A binder at this site has to satisfy opposite charges lying close together. The target, an HPt domain-containing protein from Eubacteriales, presents aspartates and exposed backbone around a short loop, beside helices bearing glutamate, arginine and histidine.

Target sequence: MNLEELAGTIQMDLQGTLARFGGSRALLVRFLKKFPQDTTFETLKEAVAAGDDATVERAAHTLKGVAANLGLEPVRAGSDALVTAVRTGRQAEIPALFETLRADYEAAGTAIAALAE

Starting antibody Fv: VH: EVQLQESGPSLVKPSQTLSLTCSVTGDSVERRAWSWIRKFPGNKLEYMGYITRSDKTYYHPSLKSRISITRDTSKNQYYLQLNSVTTEDTATYYCASSSGTVWGAGTTVTVSS VL: DIVLTQSPATLSVTPGDSVSLSCRASQSIEDYLHWYQQKSHESPRLLIKYATILESGIPSRFSGSGSGTDFTLSINSVETEDFGMYFCQQTLKKPATFGGGTKLEIK

All binding outcomes here are predictions drawn from modelled complexes, and neither they nor the structures are measured. Numbering is sequential along each chain. Binder residues are labelled heavy or light, and unlabelled residues belong to the target.

Initially, heavy CDR-H2 meets the stretch from A49 to D53, while the light chain covers E57, R58 and R87. Each step mutates the incumbent, the best design so far.

## Step 1

The heavy R53N, light Y50W form is predicted to grip the target less tightly. Asparagine gives up the salt bridge to D53, and neighbouring heavy S54 loses hydrogen bonds to the target backbone. Tryptophan still lies against E57 and R87, so the heavy mutation is the likelier cause, though neither is tested alone.

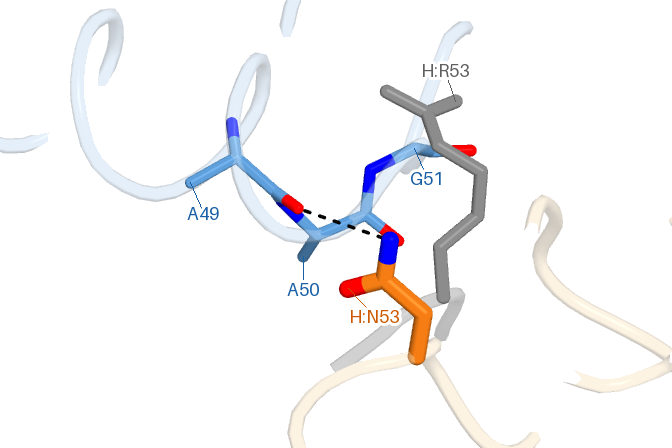
Heavy R53N near target A49, A50 and G51, with the old binder laid onto the new pose, the old side chain gray, the new one orange and target residues blue. The close-ups each come from a single predicted structure, whose polar contacts are dashed; some don't hold up in repeat predictions, and the text doesn't count them.

## Step 2

With light D31E, the modelled association seems to improve. This CDR-L1 residue keeps its salt bridge to R87 and adds a hydrogen bond to H61, probably because the extra methylene extends the carboxylate's reach. The variant becomes the incumbent.

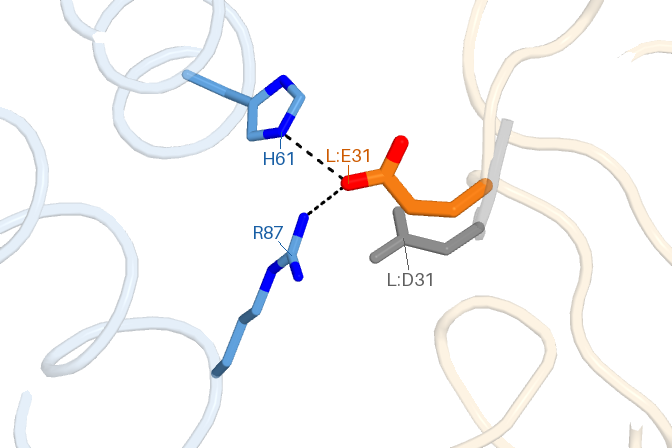
Light D31E with target H61 and R87.

## Step 3

The heavy T52H, light E31Y variant is predicted to perform far worse than the incumbent. It cannot be placed reliably, so its contacts are unknown. Histidine may crowd the loop where threonine bonded to the A50 backbone, and tyrosine has no charge to offer R87.

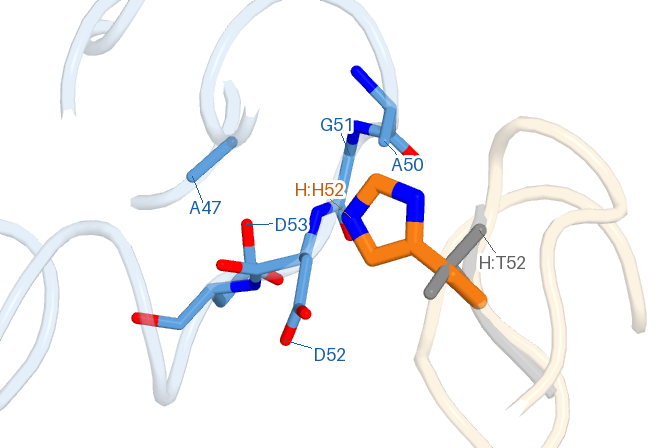
Heavy T52H, laid onto the earlier pose, near target A50, G51 and D52.

## Step 4

The heavy A33Q form has a weaker predicted grip. The CDR-H1 alanine makes no lasting contact, whereas glutamine hydrogen bonds to the D53 backbone. That gain does not explain the decline, although stripping water from an amide can cost more than a bond repays.

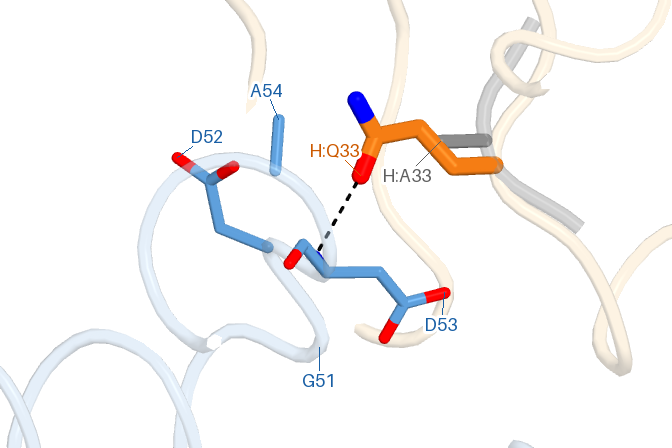
Heavy A33Q beside target G51 through A54.

## Step 5

With heavy T52L and light E31Q, the computed association deteriorates. Leucine touches D52 but lacks the hydroxyl that bonded to A50, and heavy Y50 loses hold of D52. Glutamine rests against R87 without the salt bridge or the H61 bond. Either set of polar losses could be responsible.

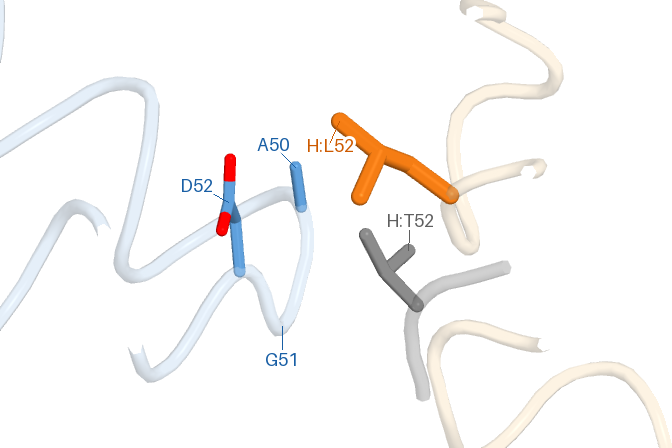
Heavy T52L with target A50, G51 and D52.

## Step 6

The heavy Y50R, heavy R53F variant falls far below the incumbent in the predictions. Arginine only grazes T55, abandoning tyrosine's hydrogen bond to D52. Phenylalanine trades the D53 salt bridge for contact with E46, A47, A50 and D52. The binder shifts, suggesting that the original polar pairings help position it.

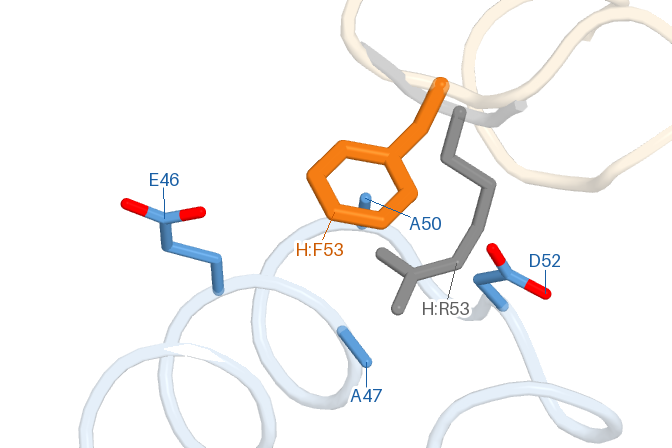
Heavy R53F near target E46, A47, A50 and D52, with the old binder laid onto the new pose.

## Step 7

The heavy T52N, heavy S54V form is expected to grip far less tightly. Asparagine preserves the bond to A50 but leaves D52, while valine touches A50 without serine's hydrogen bonds. Heavy Y50 also loses D52, so the disturbance appears to spread along CDR-H2.

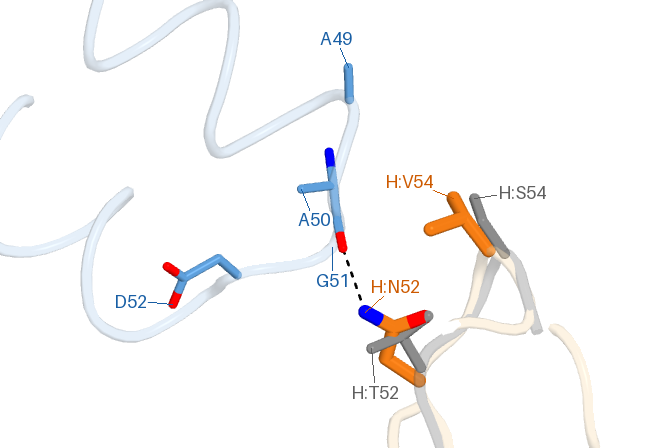
Heavy T52N and heavy S54V beside target A49 through D52, with the old binder laid onto the new pose.

## Step 8

With light Y50L, the modelled association deteriorates sharply. The CDR-L2 tyrosine spans E57 and R87, but leucine reaches only R87. Light K49 also loses its bond to the R87 backbone, and light L92 parts from R58. This lone mutation suggests that a broad, flat ring supports the surrounding contacts.

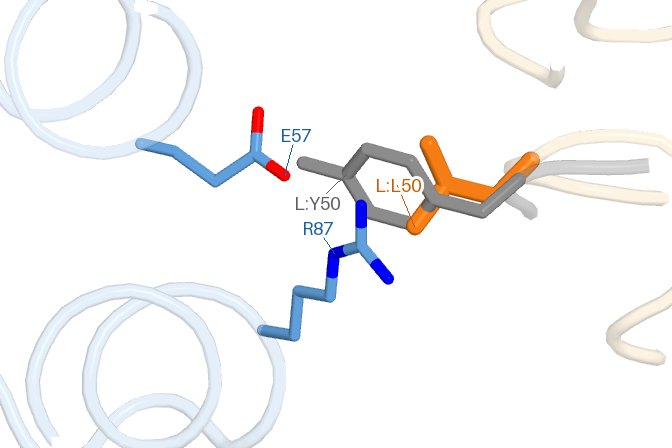
Light Y50L with target E57 and R87.

## Step 9

The heavy K56I, light Y32S variant is computed to perform far worse than the incumbent. Isoleucine touches A50, as lysine does. Serine, however, loses tyrosine's hydrogen bond to E57 and its contact with E57 and R58, making the shortened side chain the main suspect.

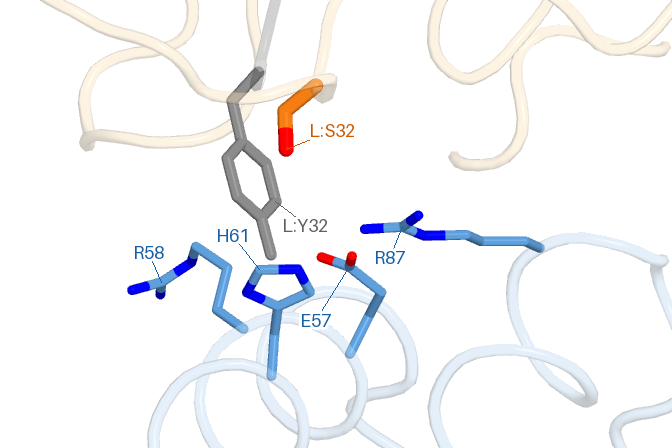
Light Y32S with target E57, R58, H61 and R87.

## Step 10

The heavy R53L, light Y32E form has a far weaker predicted grip, and no dependable placement emerges. Leucine cannot form the salt bridge to D53, and glutamate would put a negative charge where tyrosine meets the acidic E57. Both could contribute.

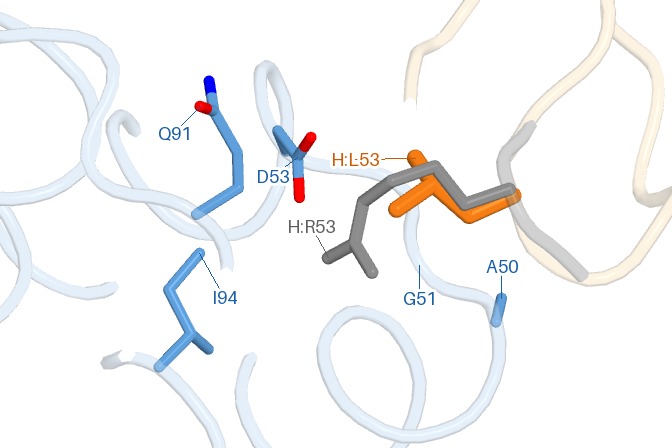
Heavy R53L, laid onto the earlier pose, near target G51, D53 and Q91.

## Step 11

With heavy S54I and light Y50E, the predicted association worsens greatly. The binding geometry is uncertain, but glutamate removes the ring that mattered in step 8 and may repel E57. Branched isoleucine may also fit poorly where serine meets A49 and A50.

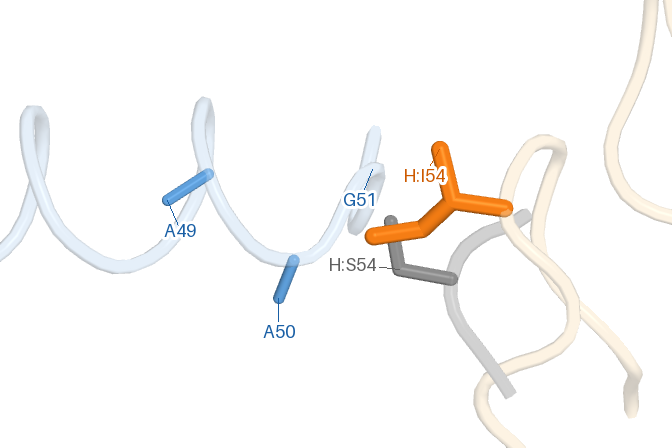
Heavy S54I with target A49, A50 and G51.

## Step 12

The light E31L, light Y50E variant is expected to fare far worse than the incumbent. Its orientation is again unresolved. Leucine cannot reproduce the polar bonds to H61 and R87, and an acid in place of the tyrosine apparently offers no substitute.

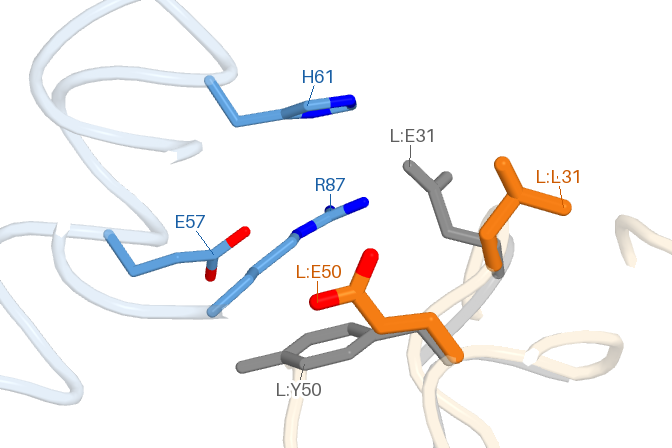
Light Y50E and light E31L, laid onto the earlier pose, near target E57, H61 and R87.

## Step 13

The heavy S54P, light Y50L form grips far less tightly in the model. The binder sits differently, with proline just brushing G51 and D52, and leucine moving to T84 and T88. Proline lacks serine's hydroxyl and backbone NH, but its share is unclear because light Y50L is very damaging alone.

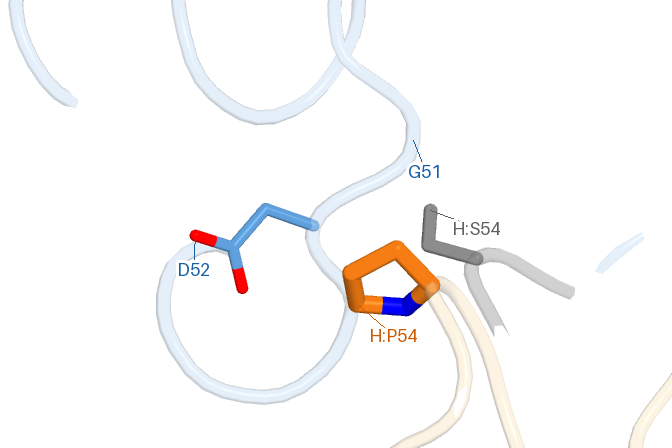
Heavy S54P near target G51 and D52, with the old binder laid onto the new pose.

## Step 14

With light T91S and light K94V, the computed association seems to improve. In CDR-L3, serine gains a backbone hydrogen bond to R58, while valine gives up lysine's salt bridge to D52. Heavy Y58 now meets D52, and light L92 leaves R58. The rearrangement may outweigh the lost charge pair, though neither mutation can be credited alone. Both enter the incumbent.

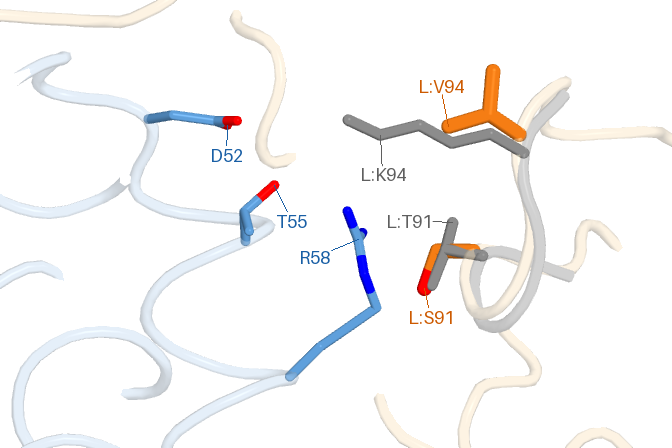
Light K94V and light T91S with target D52, T55 and R58.

## Step 15

The light Y32W, light Y50F variant is predicted to perform far worse than the incumbent. No trustworthy arrangement is found, although both positions remain aromatic. Tryptophan may be too bulky beside E57 and R58, and both tyrosine hydroxyls are gone.

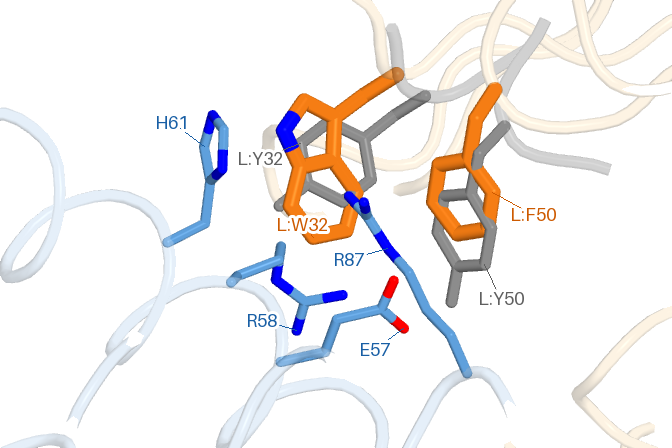
Light Y32W and light Y50F with target E57, R58, H61 and R87.

## Step 16

The heavy Y58H, light Y32F form is expected to grip less tightly. Histidine preserves the contact and hydrogen bond with D52. Phenylalanine loses the bond to E57 and leans on H61 instead of R58. The missing hydroxyl plausibly matters, even though light Y50 now bonds to E57 and light E30 to H61.

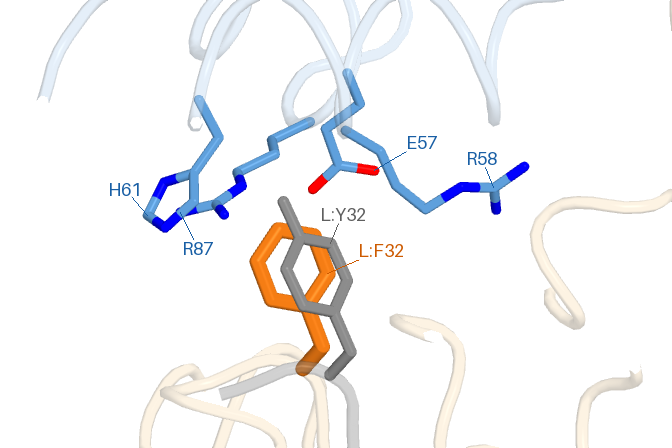
Light Y32F with target E57, R58, H61 and R87.

## Step 17

With heavy A33Q, now on the newer incumbent, the modelled association again deteriorates. Glutamine reaches the D53 backbone as before, and heavy S54 adds a bond to A50. The contacts still leave the penalty unexplained.

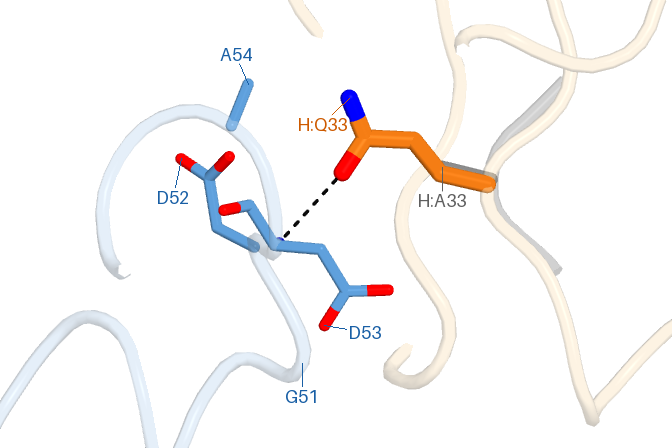
Heavy A33Q near target G51, D52, D53 and A54.

## Step 18

The heavy S54K, heavy Y58H variant is predicted to outperform the incumbent. Lysine lies along A50 and G51 without serine's hydrogen bonds, histidine keeps the bond to D52, and heavy R53 settles against D53 and Q91. Added positive charge may suit this acidic patch. Heavy Y58H also appears in step 16, but with a different partner, so neither mutation is isolated. Both are kept.

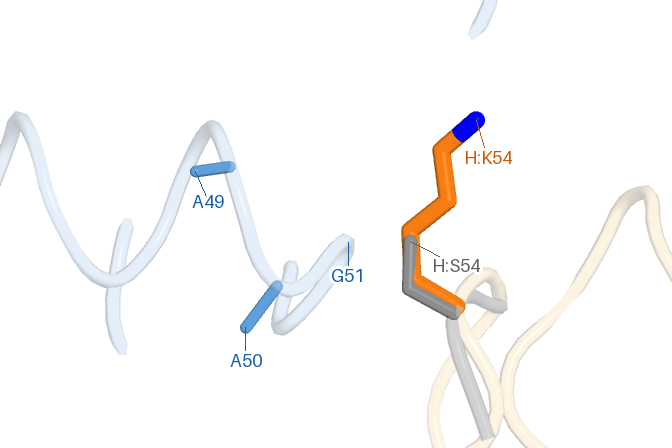
Heavy S54K with target A49, A50 and G51.

## The resulting design

The best design carries light D31E, light T91S, light K94V, heavy S54K and heavy Y58H. It is predicted to bind far better than the start, with a confidently modelled interface.

Final sequence: VH: EVQLQESGPSLVKPSQTLSLTCSVTGDSVERRAWSWIRKFPGNKLEYMGYITRKDKTHYHPSLKSRISITRDTSKNQYYLQLNSVTTEDTATYYCASSSGTVWGAGTTVTVSS VL: DIVLTQSPATLSVTPGDSVSLSCRASQSIEEYLHWYQQKSHESPRLLIKYATILESGIPSRFSGSGSGTDFTLSINSVETEDFGMYFCQQSLKVPATFGGGTKLEIK

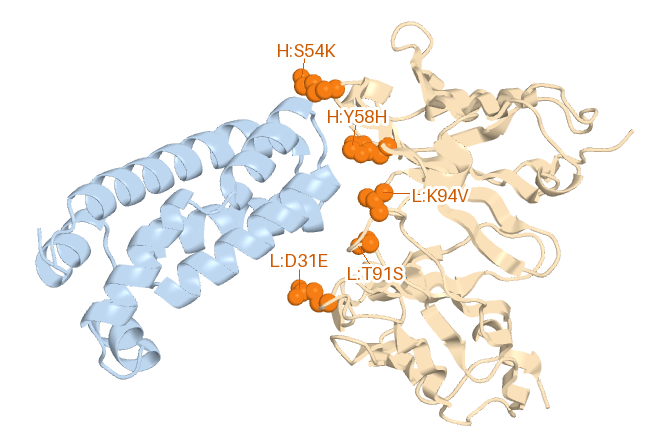
The whole final complex, with the target pale blue, the binder pale orange and side chains that differ from the start as orange spheres.

## What this target wants

Around the acidic loop, the predictions favor hydrogen bond donors and positive charge: heavy Y50 and heavy H58 at D52, a small hydroxyl at heavy T52 for the A50 backbone, and heavy R53 at D53. Heavy position 54 accepts flexible lysine, while variants with valine, isoleucine or proline there fare badly. These preferences rest on paired mutations and remain tentative.

Along the helices, they favor light E31, an acid long enough to join H61 and R87, and tyrosines at light positions 32 and 50 against E57, R58 and R87. Light S91, whose backbone bonds to R58, is favored together with light V94.

The clearest things to avoid are leucine at light position 50 and glutamine at heavy position 33, each unfavorable alone. The paired results also argue against removing the salt bridges to D53 and R87, or placing another acid beside E57.